The nanobody covered a stretch of beta strands on its target, a phage protein from Pseudomonadota, and reached onto the neighbouring loops. This surface mixed aromatic rings and acidic side chains with backbone groups available for hydrogen bonding.

Target sequence: MSIVRKGVVVTGEYSGWKIVVVGDHDGDTGGYYLYLKKSDTEGFDYWFEHEAELQAQLFDFEVEWIAY

Starting binder sequence: QVQLQESGGGLVQPGGSLRLSCAASGFTIRRYATNWVRQAPGEGREWVSSISAGGEFTYYADSVKGRFTIARDNVKNTLYLLMDSLKSDDTAVYYCARSKSFEYRNLALYDSWGQGTQVTVSS

The predicted pose of the binder on its target:
Amino acid sequence: MSIVRKGVVVTGEYSGWKIVVVGDHDGDTGGYYLYLKKSDTEGFDYWFEHEAELQAQLFDFEVEWIAY
Amino acid sequence: QVQLQESGGGLVQPGGSLRLSCAASGFTIRRYATNWVRQAPGEGREWVSSISAGGEFTYYADSVKGRFTIARDNVKNTLYLLMDSLKSDDTAVYYCARSKSFEYRNLALYDSWGQGTQVTVSS
């Protein structure tokens, strides 16, 4: 699994939370994980089979992406 | 076919411990949030605990915090509930279920359920 993108949510309820997209292309799931983190122990994560589903979910956040 | 099979229930004394297992087949457990729900005699279903699809985050009902631990073995494709300091109020049928929803506590959004395992806490 490898990090595809990471950033910080800049507006809304989750402002200041870290957001990380991880590809599992060569792993046992084959899809993508989206992590939305306030801390190492507080947050949410989700799995998506296809990039389109992931991009639709990402549209709900305003993110300042970090160059990776 | 998607299947969930619970096991590990039984009769236990107050203050005792028990480990429930939920073997998943027909899907990869890491793709879904997975959940424990219980139903006491004559009561509705009560959400107990959840673990996120990535396994990074766990959630507990206030009634079980500090006593129960949700865990997952991705190699065995199995969900667990480790129950410590059991009380008579924990007597129930325990179900595992999967969901894709962000609303882990919304039982209407669970799309597959096991058949349940009985836990009885009695002196």

All structures were computed, and the effect of each swap was inferred from the modelled interface rather than measured. Residues are numbered sequentially along each chain, without an antibody numbering scheme.

## Position 53: threonine

Threonine in place of the binder's Ala53, in CDR2, gave a predicted loss against the starting design. It kept the backbone hydrogen bond to target Asp45, added a side-chain bond to it and rested against target Trp47. The binder's Glu56, however, lost its backbone bond to Asp45, so the branched side chain may have disturbed the loop.

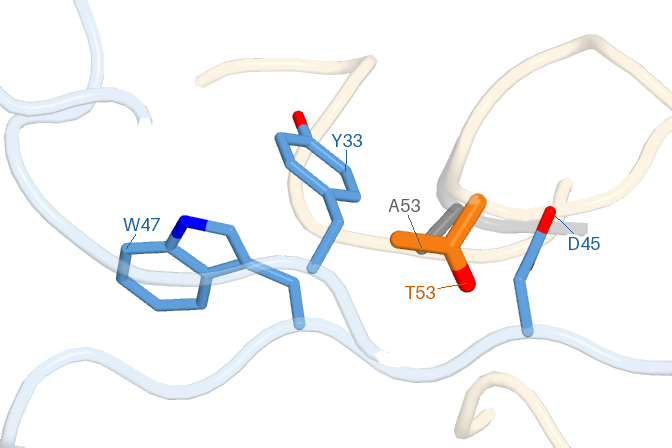
Threonine (new side chain, orange) in place of Ala53 (old, gray), with target Tyr33, Asp45 and Trp47 (blue). Here and below, any dashes link polar atoms that lie close in one sampled model; only those that persist from model to model count as bonds in the text.

## Position 31: isoleucine

Isoleucine in place of Arg31, in CDR1, was predicted to be neutral. The hydrogen bond to the backbone of target Thr29 disappeared, but packing against target Thr29 and Trp47 survived, and binder Tyr104 met target Phe44. Arginine was retained, although its bond seemed dispensable.

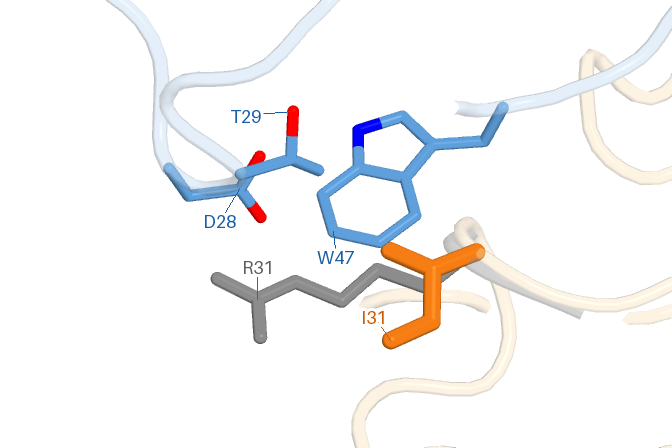
Isoleucine in place of Arg31, with target Asp28, Thr29 and Trp47.

## Position 28: asparagine

Asparagine in place of Thr28, in CDR1, brought a predicted gain. Threonine had only grazed target Asp28 and Thr29, whereas the amide, with its longer reach, hydrogen-bonded to Asp28. Binder Tyr104 also settled against target Phe44, but it had done so in the neutral Ile31 variant, making the new bond the likelier cause. This became the best design so far.

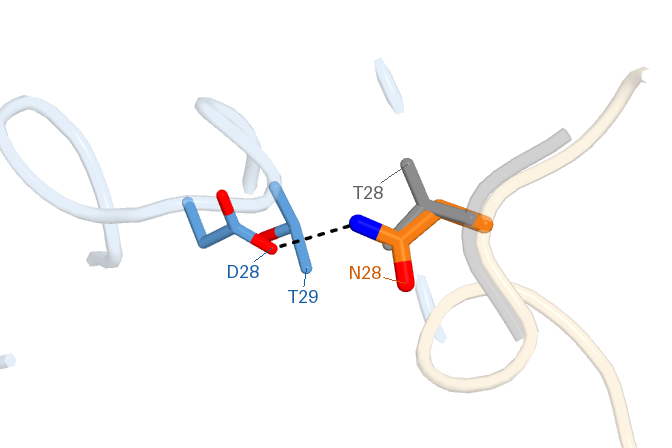
Asparagine in place of Thr28, beside target Asp28 and Thr29.

## Position 31: serine

On that background, serine in place of the binder's Arg31 was predicted to be deleterious. Serine still touched target Trp47 but lost both the bond and the packing with target Thr29. Since isoleucine had kept that packing at no cost, enough bulk to span both residues probably mattered.

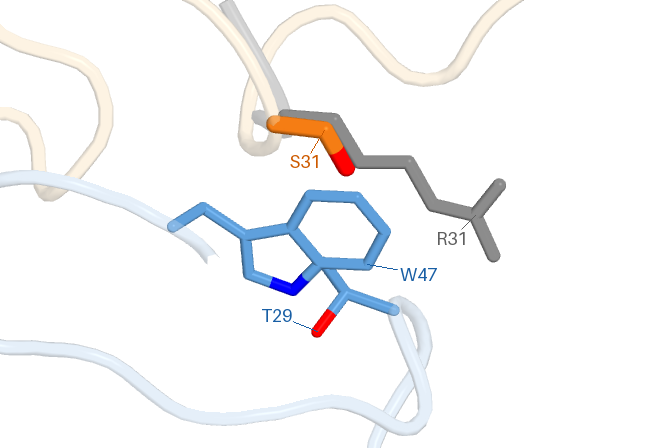
Serine in place of Arg31, with target Thr29 and Trp47.

## Position 102: histidine

Histidine in place of Phe102, in CDR3, produced a predicted gain and was carried forward. Phenylalanine had lain against target Phe44 and Tyr46. Histidine kept the Phe44 contact and hydrogen-bonded to target Tyr14 and Tyr46, suggesting that a polar ring suited these tyrosines. Elsewhere, binder Tyr104 gained a bond to the backbone of target Asp45, while binder Phe57 lost contact with that residue.

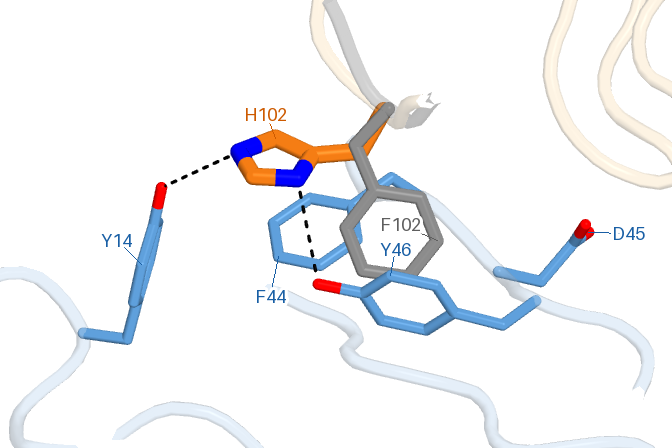
Histidine in place of Phe102, among target Tyr14, Phe44, Asp45 and Tyr46.

## Position 33: tyrosine

Tyrosine in place of Ala33, in CDR1, was predicted to be beneficial. Alanine had made no stable contact, while tyrosine lay against target Asp45 and hydrogen-bonded to its backbone. Reaching this strand apparently outweighed the loss of the binder's His102 hydrogen bonds and Tyr104 packing. The best design so far now carried Asn28, Tyr33 and His102.

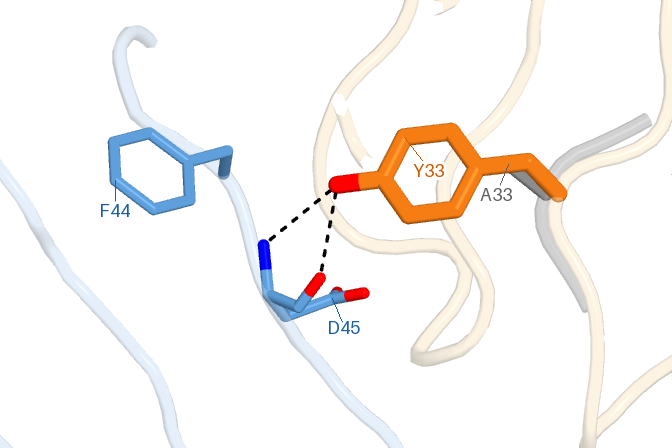
Tyrosine in place of Ala33, with target Phe44 and Asp45.

## Position 102: valine

Valine in place of the binder's His102 left the prediction essentially unchanged. Both side chains rested against target Phe44 and Tyr46. With histidine's hydrogen bonds already gone, a small hydrophobic group seemed to serve equally well. Histidine stayed.

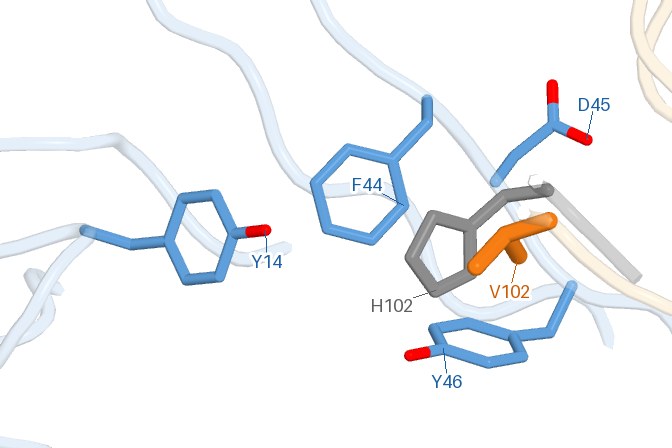
Valine in place of His102, among target Tyr14, Phe44, Asp45 and Tyr46.

## Position 54: tyrosine

With tyrosine in place of Gly54, in CDR2, the variant showed a predicted loss. The backbone bond to target Asp45 persisted, and the ring contacted target Met1, Tyr33, Tyr35 and Asp45. Yet binder Glu56 lost its packing against Tyr35, so the added bulk may have crowded the loop.

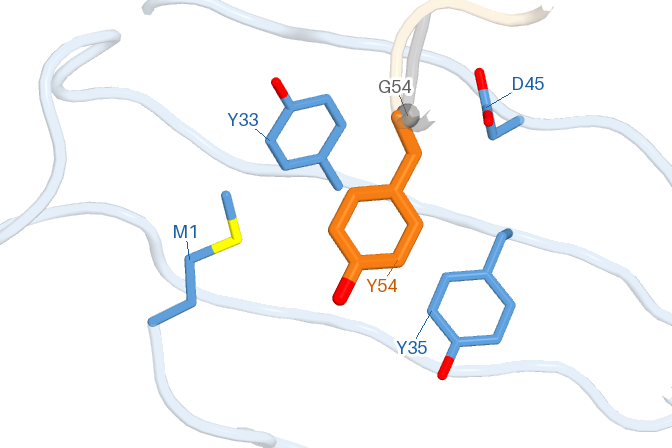
Tyrosine in place of Gly54, with target Met1, Tyr33, Tyr35 and Asp45.

## Position 54: serine

Serine in place of the binder's Gly54 was predicted to be neutral. It kept the backbone bond to target Asp45, added a side-chain bond and touched target Tyr33 and Tyr35. There appeared to be room for a small side chain but no net reward for its contacts, and glycine remained.

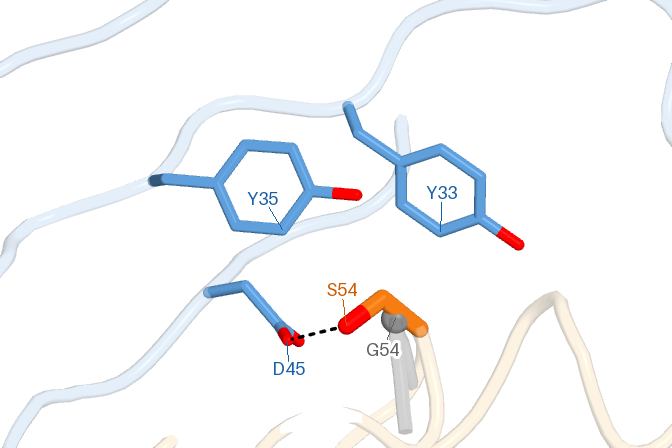
Serine in place of Gly54, near target Tyr33, Tyr35 and Asp45.

## Position 33: asparagine

Asparagine in place of the binder's Tyr33 caused a large predicted loss. It only brushed target Asp45 and was probably too short to reach the backbone as tyrosine had. Binder His102 regained its bonds to target Tyr14 and Tyr46 while losing its packing against Tyr46, an exchange that did not compensate.

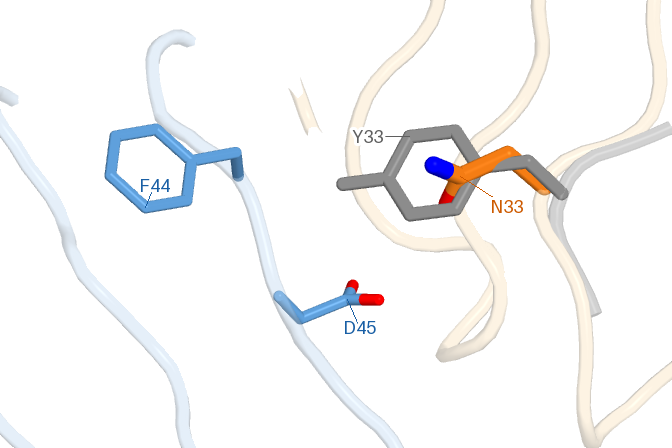
Asparagine in place of binder Tyr33, with target Phe44 and Asp45.

## Position 33: lysine

Lysine in place of the binder's Tyr33 was predicted to be deleterious. Long but flexible, it made no lasting target contact, even with acidic Asp45 nearby. Tyrosine's advantage probably lay in a rigid ring that both packed and positioned a hydroxyl. The contacts did not clearly explain why asparagine cost more.

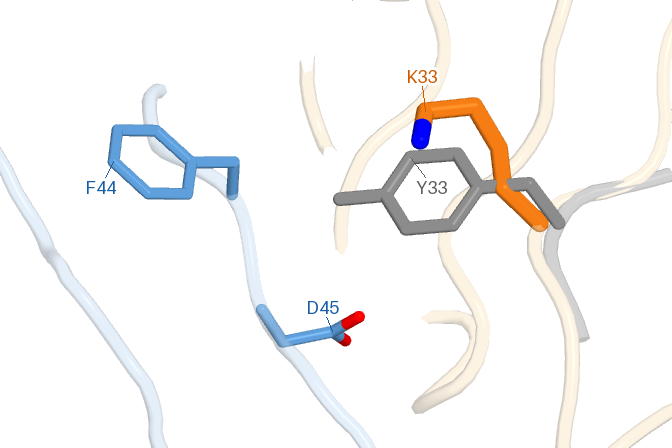
Lysine in place of binder Tyr33, with target Phe44 and Asp45.

## Position 30: alanine

Alanine in place of Arg30, in CDR1, made no appreciable predicted difference. The swap removed a salt bridge to target Asp28 and packing against target Asp28 and Thr29, leaving the backbone bond to target Tyr33. Arginine was kept, but its side chain seemed to add little, as is common for salt bridges that compete with water.

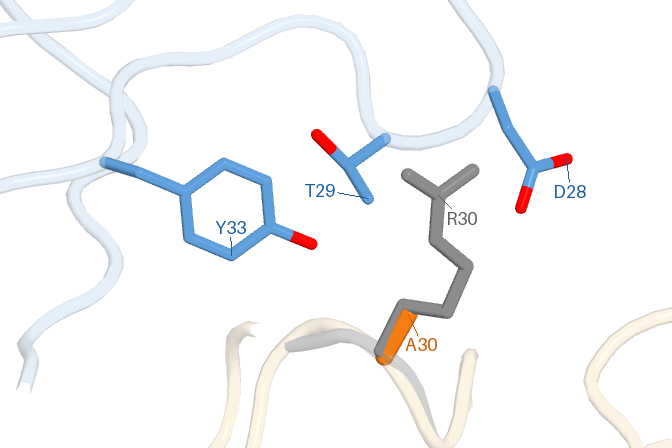
Alanine in place of Arg30, beside target Asp28, Thr29 and Tyr33.

## Position 57: histidine

Histidine in place of Phe57, in CDR2, led to a predicted loss. Phenylalanine had covered target Lys37 and the run from Thr41 to Asp45. Histidine hydrogen-bonded to the backbone of target Gly43 but lay against only Gly43 and Phe44. Broad coverage by a nonpolar ring was apparently worth more than the new bond.

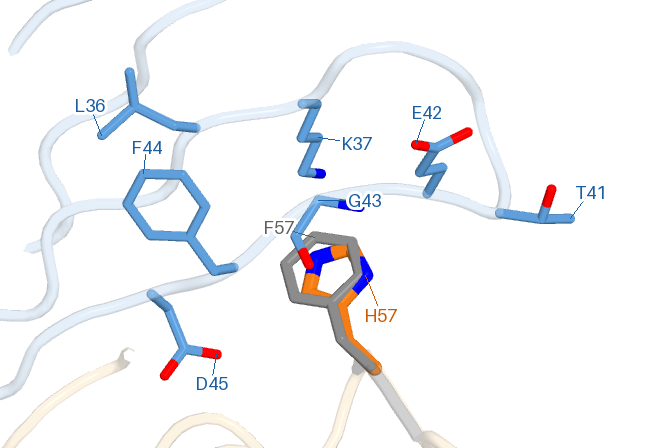
Histidine in place of Phe57, with target Lys37 and Thr41 through Asp45.

## Position 59: asparagine

Asparagine in place of Tyr59, in CDR2, was neutral in the prediction and was not adopted. The hydrogen bond to the backbone of target Gly43 vanished with nothing to replace it, and binder Tyr33 lost its packing against target Asp45. Neither contact seemed essential.

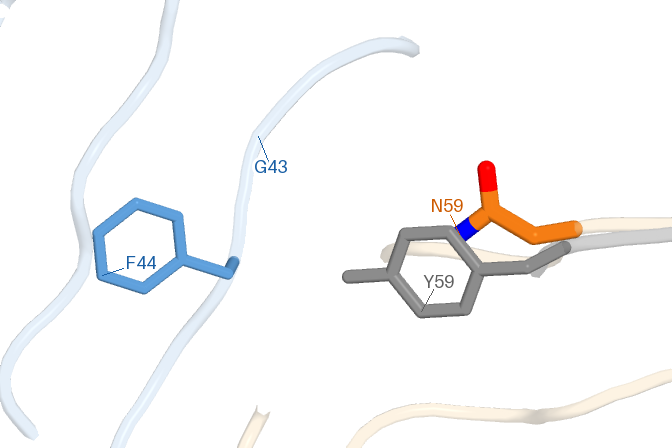
Asparagine in place of Tyr59, with target Gly43 and Phe44.

## Position 52: alanine

Alanine in place of Ser52, in CDR2, yielded neither a predicted gain nor a loss. Without the hydroxyl, the bond to target Asp45 was lost, as was binder Tyr33's packing there. The remaining bonds to Asp45 may have sufficed. Serine stayed.

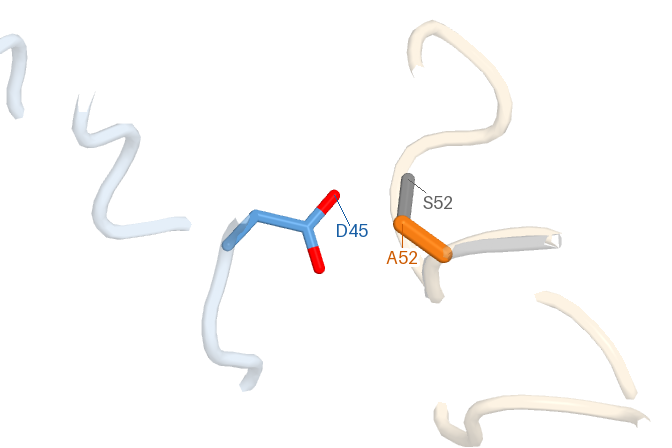
Alanine in place of Ser52, beside target Asp45.

## Position 30: tryptophan

Tryptophan in place of the binder's Arg30 was predicted to be deleterious. It kept contact with target Thr29 and Tyr33 but gave up the salt bridge. Alanine had shed that bridge harmlessly, so the likelier cause was disruption by the bulky ring: binder Asn28 lost its bond to target Asp28, and binder Arg31 and His102 lost packing against target Thr29 and Tyr46, respectively.

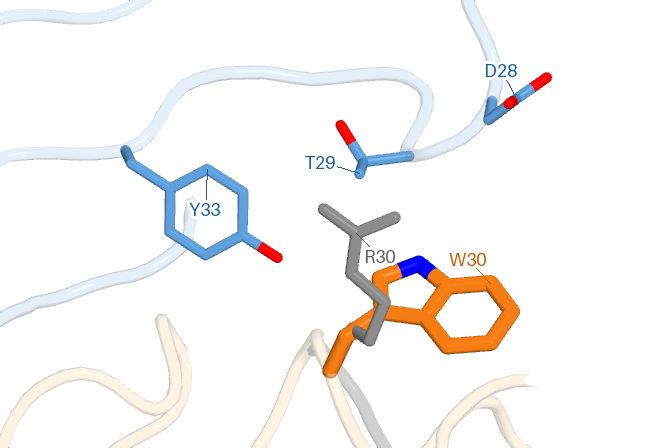
Tryptophan in place of Arg30, with target Asp28, Thr29 and Tyr33.

## Position 56: aspartate

Aspartate in place of Glu56, in CDR2, was predicted to be neutral. Glutamate had leaned against target Tyr35 and formed a salt bridge with target Lys37, while the shorter acid scarcely reached either. These contacts appeared to contribute little, though glutamate was retained.

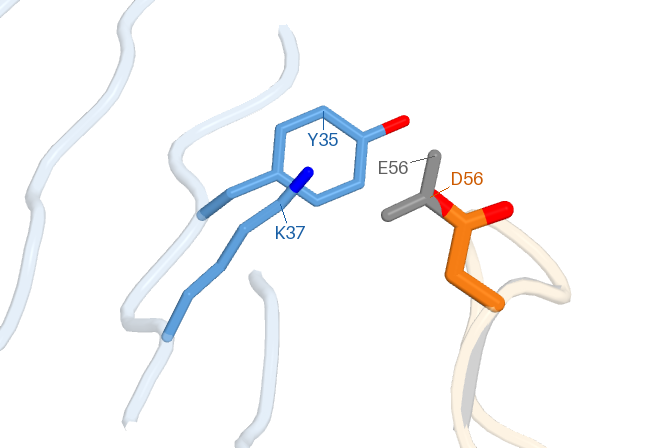
Aspartate in place of Glu56, near target Tyr35 and Lys37.

## Position 28: aspartate

Aspartate in place of the binder's Asn28 resulted in a predicted loss. The hydrogen bond to target Asp28 gave way to a glancing contact with target Thr29, and binder His102 lost its packing against target Tyr46. Aspartate resembles asparagine in shape but lacks its hydrogen-bond donor, and the target's negative charge probably repelled it.

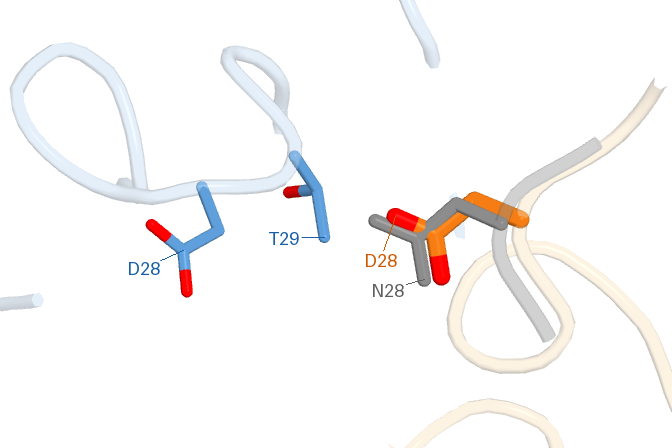
Aspartate in place of binder Asn28, with target Asp28 and Thr29.

## Position 101: phenylalanine

With phenylalanine in place of Ser101, in CDR3, the prediction stayed level with the best design so far. Serine had made no regular contact, whereas the ring met target Tyr46 and binder Lys100 bonded to the backbone of target Trp47. The contacts left the lack of benefit unexplained, and the swap was not kept.

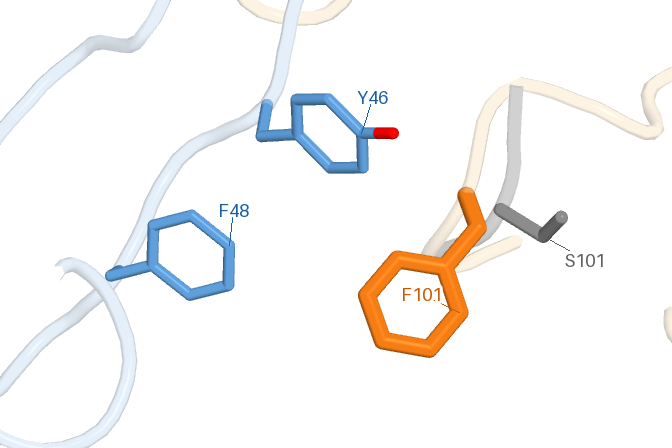
Phenylalanine in place of Ser101, with target Tyr46 and Phe48.

## The design and its interface

The best design overall carried asparagine in place of Thr28, tyrosine in place of Ala33 and histidine in place of Phe102. Together they gave a large predicted gain over the start, with a confidently modelled interface.

Final binder sequence: QVQLQESGGGLVQPGGSLRLSCAASGFNIRRYYTNWVRQAPGEGREWVSSISAGGEFTYYADSVKGRFTIARDNVKNTLYLLMDSLKSDDTAVYYCARSKSHEYRNLALYDSWGQGTQVTVSS

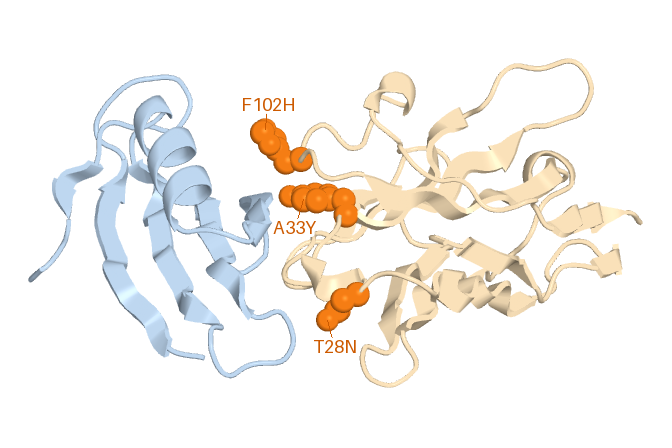
The final complex, with the target pale blue, the binder pale orange and side chains that differ from the start as orange spheres.

The predictions favored a binder that gripped the target strand around Asp45 with aromatic side chains: tyrosine at binder position 33 to bond to the backbone, and phenylalanine at 57 to spread across the strand. At the target's Asp28 and Thr29 loop, they favored a neutral hydrogen-bond donor at binder position 28 and enough bulk at 31 to span target Thr29 and Trp47. At binder position 102, histidine was preferred to phenylalanine, and valine matched it once binder Tyr33 was present.

Binder positions 53 and 54, which bonded to target Asp45 through their backbones, were best kept small, while the salt bridges from 30 and 56 and the hydroxyl bonds from 52 and 59 could each be spared singly. The predictions argued against threonine at 53, large rings at 30 or 54, an acid at 28, and swaps that gave up the reach of the binder's Tyr33 or the coverage of its Phe57.